# Side-chain preferences of an antibody Fv at a helical site on FliT

A histidine in a loop stands out in an otherwise helical site on the flagellar protein FliT from Opitutae. The site combines leucines, alanines and phenylalanines with polar residues, including several glutamates. The binder is an antibody Fv. Every structure and binding effect described here is a computational prediction, not a measurement.

Target sequence: MSASKFSRFLEFLELHENLLHAETQAIAAKHLDTIESLIEAKQENLNFLLEAKEELKSNPRDDQRADELIEKILELQDRNTKSFSKLYQDKALEKKGRGREQLSQDKRLKRAYLG

Starting design: VH: QVQLVQSGAEVKKPGSSVKVSCKASGGSFSDDIFSWVRQAPGQGLEWMGWILLSVGHSNYAQKFQGRVIITADESSNTAYMELNSLKSEDTAVYYCAKGPLGDSKKKKKGSDENREIWGQGTMVTVSS VL: DIVLTQTPLSLPVSLGDQASISCRSSQSLLYGKGKTFLHWYLQKPGQSPKLLIYKVSNRASGVPDRFSGSGSGTDFTLKISRVEAEDLGVYFCSQGLPLTPMTFGAGTKLELK

In silico complex, binder last:
């Protein structure tokens, strides 16, 4: 029972890492639609992680594999946030000639990523 | 209308490689996932891996890790699956399937029900 | 890994019969906020699989309302209220979150008596 619940928690951590790698590539490619979809997928997976964590009896940081995954996830998230901030600032410098729909997407992405 | 058209049947010898193509037409691919699934004669379906077409990010089933390479060419809307070191057990129909990465924000009327599309399949026969 | 077990493996019917196919998961498929990524496919002879039901009970576009899905947790059912000739073929259940490995049941062959 608890081993099964911990294994499920690890699966969601591994998924989150995979989503962050895909996001890194999408930011580098400046693929705004893909970035928005990945942000939604990450948010959904965080809900799964939170539920699975609530079912654990111990701190997941006590497990070496889980601790390493969490640290990697935090590092990837920080790196992606910095890369996205640069992309957003570069888009802000290109505001002239941009359509209303693209500016609306920029605002959605800013709220989702930067708060 | 969205269609996936796969390359034709192949007969291969053990130890060789096969590369199957899956060309998509009639749609946007910016956040689509292409999956590869095979079906051995008289058996069920086995997932092999996926690729996020827009950025070329892929992931493989552990059974195929090291033997399968899934790639994409966004300019031609084509995904590829290459399976190396073929064995007789690899004899199967290989399918590609396309679906969206997310499910809500780009929804068109009726699009969720029709967003998963399968190719016609490619028979790969491995025999000595 | 998650294993999906379908019963029966072969289901002989007469046209007009009611049909019921079971899919049991080795682990609960109930995720946060009640989400369950359990799907049903029909593979007609000589064709590729086609999505019938997604997320337990939602019919894909063009799927007649004689098809229904139900279940929760580990036990799921596909029902056909009145079998027609076009319904013959092999039915698969599958599970998988987006971007995770998919798994499939072994299939149930719906065939004439």
């Amino acid at each position: 029972m608890s081993a099964s619940k911990f294994s499920r928690f690890l699966e969601f951590l591994e998924l989150h890492e995979n989503l962050l790698h895909a996001e890194t590539q999408a930011i580098a490619a400046k693929h705004l639609d893909t970035i928005e979809s990945l942000i939604e997928a990450k948010q959904e997976n965080l809900n799964f992680l939170l539920e699975a964590k609530e079912e654990l009896k111990s701190n997941p940081r006590d497990d070496q594999r889980a601790d390493e995954l969490i640290e990697k996830i935090l590092e990837l998230q920080d790196r992606n946030t910095k890369s996205f901030s640069k992309l957003y600032q570069d888009k802000a410098l290109e505001k002239k000639g941009r359509g209303r729909e693209q500016l609306s997407q920029d605002k959605r992405l800013k709220r989702a990523y930067l708060g | 209308q969205v269609q996936l058209v796969q390359s034709g049947a192949e007969v291969k010898k053990p130890g060789s490689s096969v590369k199957v193509s899956c060309k998509a037409s009639g749609g946007s691919f910016s956040d689509d996932i292409f999956s590869w699934v095979r079906q051995a004669p008289g058996q069920g379906l086995e997932w092999m891996g996926w690729i996020l077409l827009s950025v070329g990010h892929s992931n493989y089933a552990q059974k195929f890790q090291g033997r399968v390479i899934i790639t994409a060419d966004e300019s031609s809307n084509t995904a590829y699956m290459e399976l190396n070191s073929l064995k007789s057990e690899d004899t199967a129909v290989y399918y590609c399937a396309k679906g969206p990465l997310g499910d809500s924000k780009k929804k068109k009327k009726g699009s969720d029900e029709n967003r998963e599309i399968w190719g016609q399949g490619t028979m790969v026969t491995v025999s000595s | 890994d998650i294993v999906l077990t379908q019963t029966p493996l072969s289901l002989p019917v007469s046209l007009g019969d009611q049909a019921s196919i079971s899919c049991r998961s080795s682990q609960s498929l109930l995720y946060g906020k009640g989400k369950t990524f359990l799907h049903w496919y029909l593979q007609k002879p000589g064709q590729s699989p086609k999505l019938l039901i997604y997320k337990v009970s939602n019919r894909a576009s063009g799927v007649p309302d004689r098809f229904s899905g139900s279940g929760s947790g580990t036990d799921f059912t596909l029902k056909i209220s009145r079998v027609e000739a076009e319904d013959l073929g092999v039915y698969f259940c599958s599970q998988g979150l987006p971007l995770t490995p998919m798994t499939f049941g072994a299939g149930t062959k719906l065939e004439l008596k």

Binder residues are labelled HC (heavy chain) or LC (light chain), and unlabelled residues belong to the target. Numbering is sequential along each chain. Each mutant is built on, and compared with, the working design, meaning the best one so far.

## Heavy-chain loops and their surroundings

The first mutant combines HC S54N, HC H57F and LC K35L, which together are predicted to disfavor binding. In the starting design, HC Ser54 hydrogen-bonds to Thr34, HC His57 hydrogen-bonds to Asn18 and Gln25, and LC Lys35 forms a salt bridge with Glu44. The mutant cannot be placed reliably on the target, so its contacts offer no explanation. The edits are dropped.

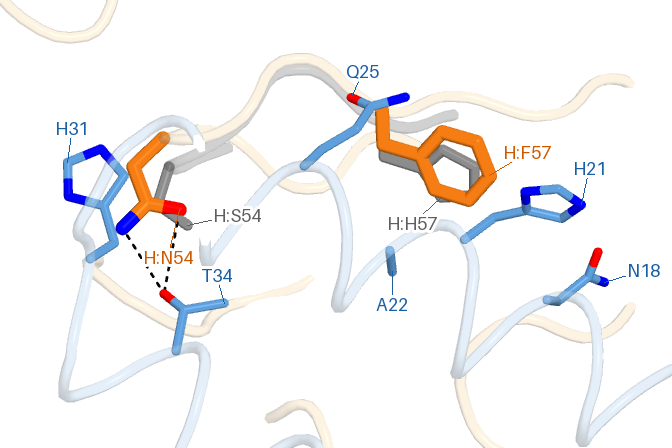
HC H57F and HC S54N near Asn18, Gln25 and Thr34, with old side chains in gray, new ones in orange and target residues in blue. Each close-up shows one of several predicted models, with close polar atoms joined by dashes; only those that persist from model to model count as bonds in the text.

The binder bearing HC G102T is expected to engage the target more tightly than the working design does. The CDR-H3 glycine makes no steady contact, whereas threonine packs against Ala41, although the LC Gly32 backbone bond to Glu51 is lost. Replacing glycine may also restrain the loop. The edit is kept.

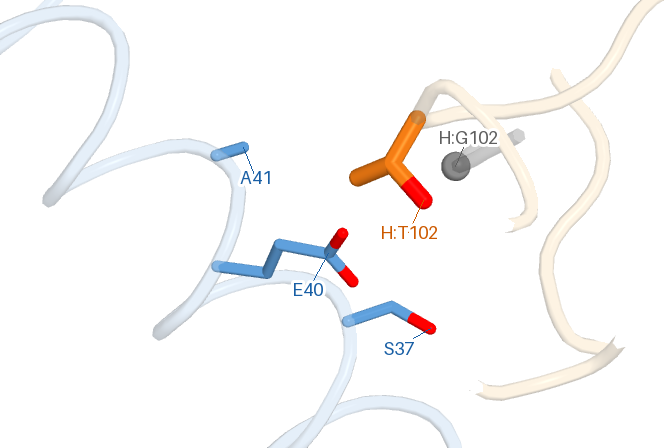
HC G102T beside Ser37, Glu40 and Ala41.

In CDR-H2, HC L53F, H57Y and S58A are predicted to leave the binder better able to bind. HC His57 by now only packs on Ala22 and Gln25; tyrosine extends this to Asn18 and His21 and hydrogen-bonds to Asn18. The other two positions make no steady contact before or after. The larger ring is a plausible contributor, but its effect is not isolated, and all three edits carry forward.

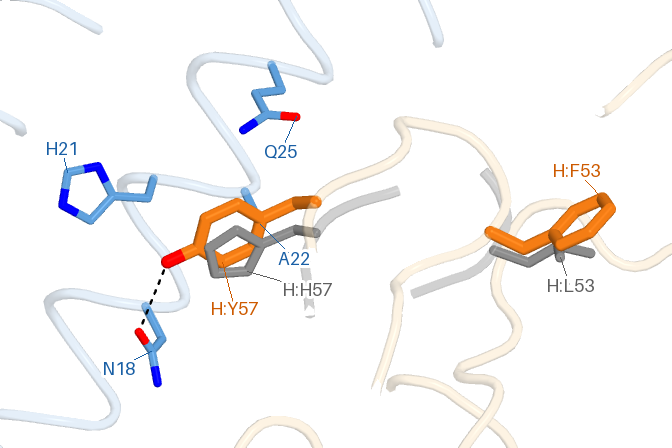
HC H57Y and HC L53F, shown with Asn18, His21, Ala22 and Gln25.

The model suggests that HC S54N, HC Y57F and LC L99F leave affinity lower than before. HC Asn54 still rests on His31 but lacks the serine's hydrogen bond to Thr34. HC Phe57 preserves the ring packing without the bond to Asn18. In CDR-L3, LC Phe99 reaches beyond Leu19 to Leu15, Ala41 and Asn45 but loses a backbone bond to Asn18. The added packing may not repay the lost hydrogen bonds, and none of the edits is retained.

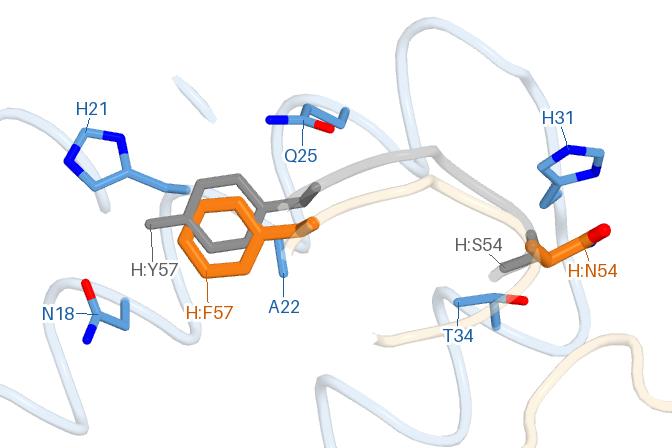
HC Y57F and HC S54N with Asn18, Gln25, His31 and Thr34.

Carrying HC G56K and Y57V, the binder is impaired in predicted binding. HC Gly56 grazes Gln25, while the lysine finds no steady partner. Valine keeps Ala22 and Gln25 but gives up Asn18 and His21, probably because it is too short to span this helix face. The working design stands.

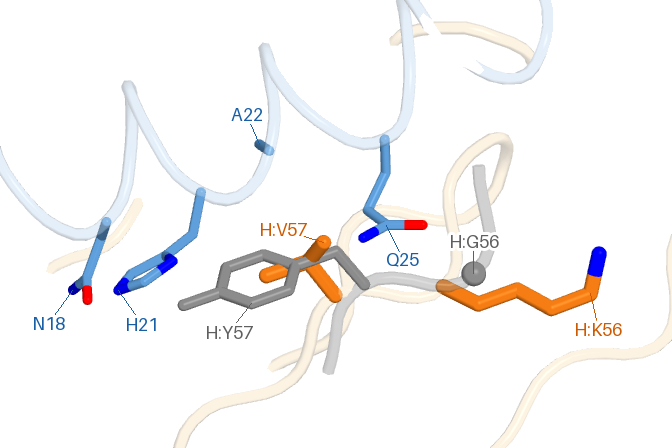
HC Y57V and HC G56K alongside Asn18, His21, Ala22 and Gln25.

## Light-chain loops and adjoining CDR-H2

LC A60E and T100M together are computed to favor binding. LC position 60, in CDR-L2, has no steady contact with either side chain. In CDR-L3, LC Thr100 packs only on Leu15, whereas the long, flexible methionine also lies against Glu11 and Glu14, whose side-chain carbons can offer nonpolar surface. LC Tyr31 gains contact with Leu15 and a hydrogen bond to Asn45. Methionine is the likelier contributor, though it is not tested alone. Both edits join the working design.

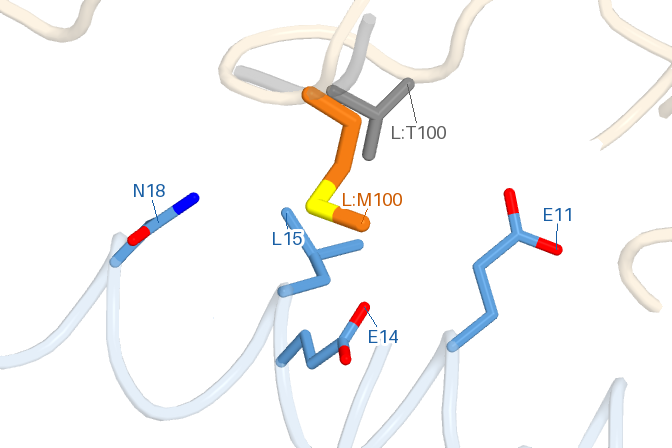
LC T100M near Glu11, Glu14, Leu15 and Asn18.

With LC L30V, L97E and P98L, the binder is predicted to engage the target far less tightly. The backbone bond from LC position 30 to Arg8 disappears, as does the light touch of LC position 98 on Leu15. LC Leu97 packs against Glu11, Phe12 and Leu15, but glutamate only brushes Leu15 and Phe48. A negative charge plausibly suits this hydrophobic, acid-edged patch poorly, although any of the edits could contribute. All are discarded.

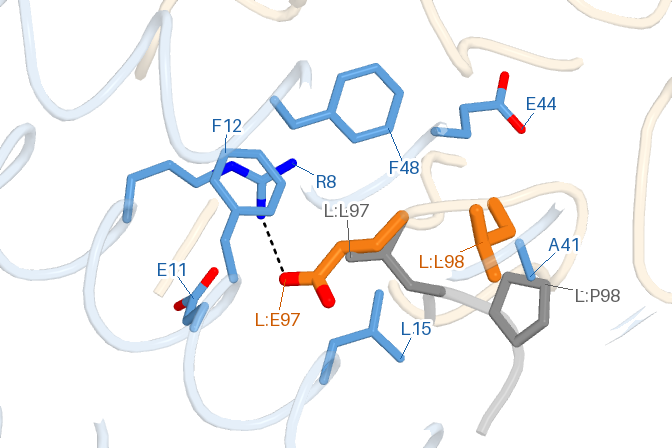
LC L97E and LC P98L with Arg8, Glu11, Phe12, Leu15 and Phe48.

HC V55I, HC Y57F and LC K35N are expected to leave the binder less able to bind. Compared with valine, HC Ile55 keeps Ala26 and trades Gln25 for Ala22, His31 and Thr34. HC Phe57 loses contact with Asn18, and neutral LC Asn35 cannot replace the salt bridge to Glu44. These losses may outweigh the wider packing, and the mutant is set aside.

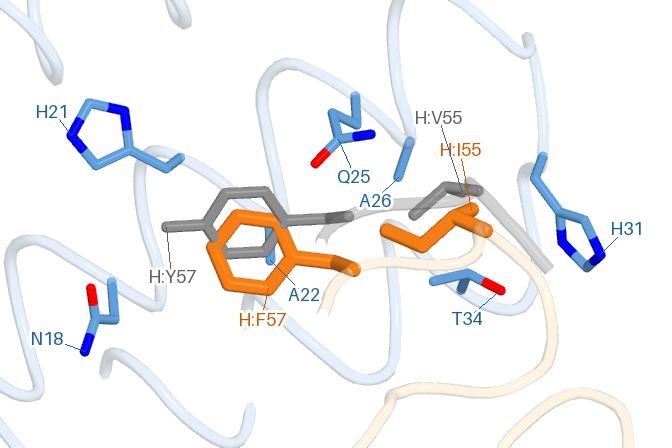
HC V55I and HC Y57F near Asn18, Ala22, Gln25, Ala26, His31 and Thr34.

The model puts affinity far lower after LC Y31Q alone. This CDR-L1 tyrosine packs against Phe12, Leu15, Asn45 and Phe48 and hydrogen-bonds to Asn45. Glutamine retains only Phe48, and nearby LC Leu97 loses Leu15. The patch appears to need a broad aromatic surface that an amide cannot supply, so tyrosine stays.

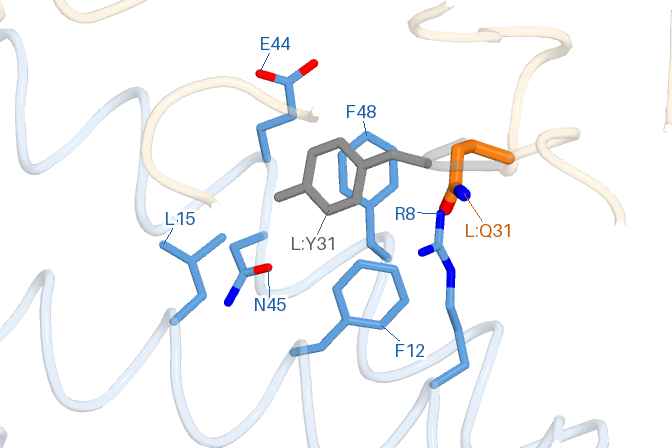
LC Y31Q among Phe12, Leu15, Asn45 and Phe48.

Carrying only LC L99H, the binder is severely impaired in predicted binding. Histidine keeps the contact with Leu19 and adds Leu15, but the backbone bond to Asn18 is lost, as with phenylalanine earlier. A rigid ring may displace the loop, and a polar one may be poorly accommodated against leucines. LC Leu99 remains.

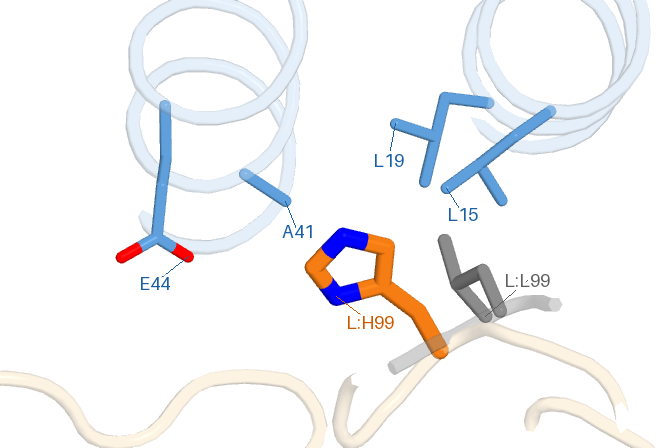
LC L99H near Leu15, Leu19, Ala41 and Glu44, with the old binder laid onto the new pose.

## CDR-H3 and the flanking loops

HC T102S has an essentially neutral influence on predicted binding. In the current working design the threonine merely grazes Ser37, and serine makes no steady contact. The methyl group thus seems dispensable, and the earlier gain may owe more to replacing glycine than to touching Ala41. Threonine is retained.

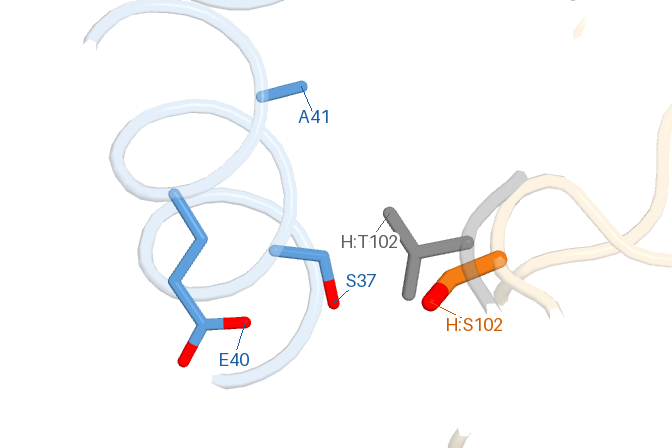
HC T102S beside Ser37, Glu40 and Ala41.

The binder bearing HC Y57F, HC T102F and LC K35L is expected to engage the target about as tightly as the working design. HC Phe102 packs on Ser37, Leu38 and Ala41, well beyond the threonine's reach. Meanwhile, HC Phe57 loses Gln25, the LC position 35 salt bridge disappears, and HC Asp31 and HC Ser54 lose hydrogen bonds to Ser37 and Thr34, respectively. Gains and losses may cancel, and the mutant is not adopted.

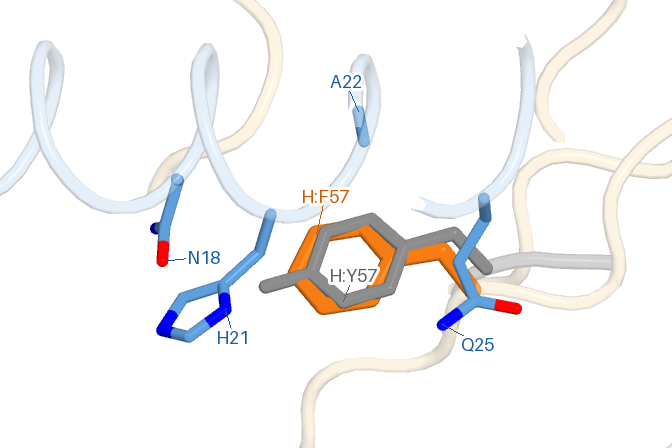
HC Y57F with Asn18, His21, Ala22 and Gln25.

LC Y31S and L99F are predicted to leave the binder less able to bind. Serine gives up the tyrosine's packing and its bond to Asn45, hydrogen-bonding to Glu51 instead. LC Phe99 again spreads over Leu15, Leu19, Ala41 and Asn45 without the backbone bond to Asn18. The pattern fits earlier results at both positions, but their shares cannot be separated. Neither edit is kept.

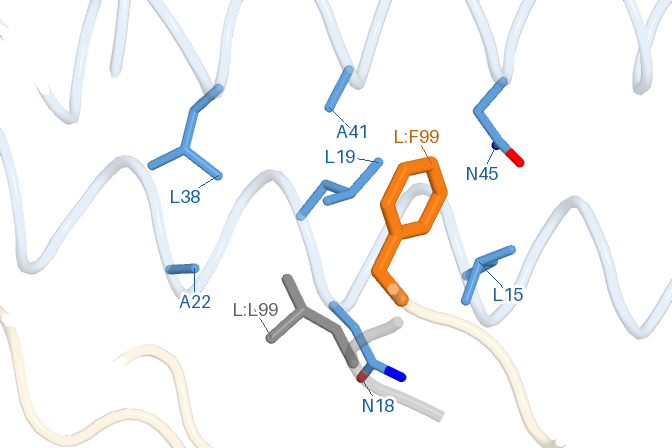
LC L99F among Leu15, Asn18, Leu19, Ala41 and Asn45.

The model suggests that LC S28R and L29F, in CDR-L1, lower affinity. Neither original residue has a steady contact; the arginine only brushes Arg8, and the phenylalanine gains no partner. However, LC Gln27 loses its bond to Glu11, and LC Tyr31 loses Leu15 and its bond to Asn45. The bulkier side chains may act indirectly by shifting the loop. Both are dropped.

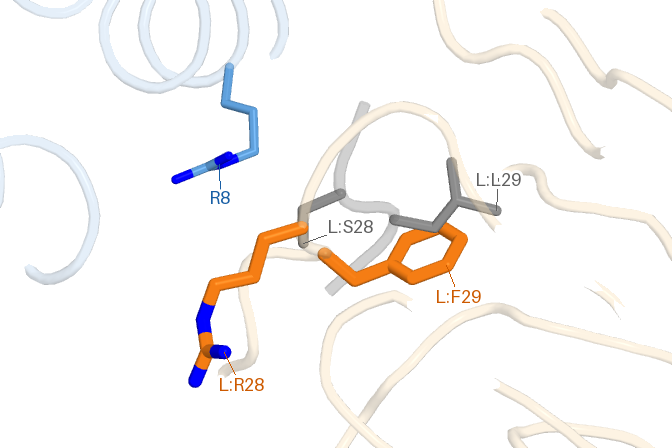
LC S28R and LC L29F, shown with Arg8.

Carrying HC Y57K alone, the binder is greatly impaired in computed binding. Tyrosine covers Asn18, His21, Ala22 and Gln25, whereas lysine only grazes His21, and light-chain contacts with Glu11 and Leu15 are also lost. A flexible, charged chain appears to be a poor substitute for a flat ring here. Tyrosine stays.

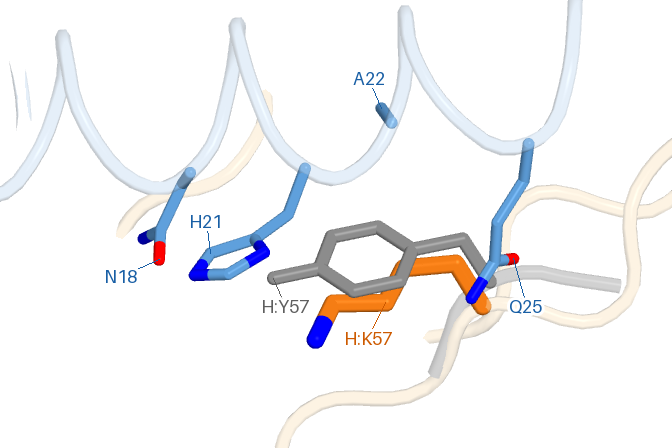
HC Y57K near Asn18, His21, Ala22 and Gln25.

HC S104N and LC M100H are predicted to strongly disfavor binding. HC Ser104 hydrogen-bonds to Glu40, which asparagine hardly reaches. LC His100 keeps Glu11 and Leu15 but loses Glu14, perhaps because it cannot extend as methionine does. Either edit could be responsible, and neither is retained.

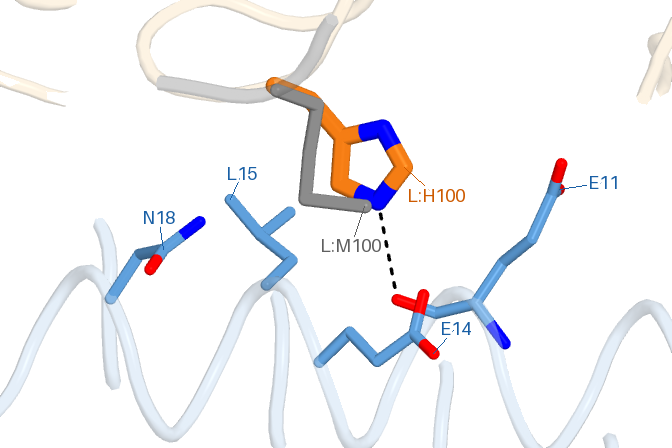
LC M100H with Glu11, Glu14, Leu15 and Asn18.

## The interface as a whole

The best design carries HC L53F, H57Y, S58A and G102T with LC A60E and T100M. Its predicted binding is far better than that of the starting design, and its interface is modelled with confidence.

Final design: VH: QVQLVQSGAEVKKPGSSVKVSCKASGGSFSDDIFSWVRQAPGQGLEWMGWILFSVGYANYAQKFQGRVIITADESSNTAYMELNSLKSEDTAVYYCAKGPLTDSKKKKKGSDENREIWGQGTMVTVSS VL: DIVLTQTPLSLPVSLGDQASISCRSSQSLLYGKGKTFLHWYLQKPGQSPKLLIYKVSNRESGVPDRFSGSGSGTDFTLKISRVEAEDLGVYFCSQGLPLMPMTFGAGTKLELK

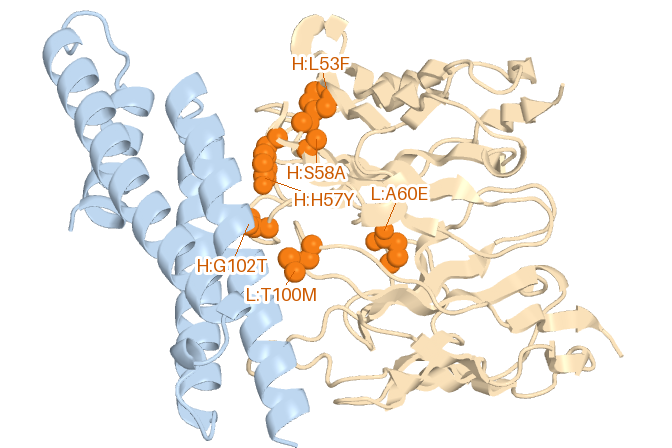
The whole final complex, with the target in pale blue, the binder in pale orange and side chains that differ from the start as orange spheres.

The predictions favor two aromatic anchors: LC Tyr31 against Phe12, Leu15, Asn45 and Phe48, and HC Tyr57 along Asn18, His21, Ala22 and Gln25. Between them, they favor aliphatic side chains, with LC Leu99 on Leu19 and, on less direct evidence, LC Leu97 and LC Met100 around Leu15. At HC position 102, threonine is preferred to glycine, and serine serves about equally well.

Polar contacts complete the modelled interface, including HC Ser54 with Thr34, HC Ser104 with Glu40 and LC Lys35 with Glu44, though none is tested alone. The clearest edits to avoid are glutamine at LC position 31, histidine at LC position 99 and lysine at HC position 57. Combined edits also caution against an acid at LC position 97, a ring at LC position 99 or 100, and added bulk at LC positions 28 and 29.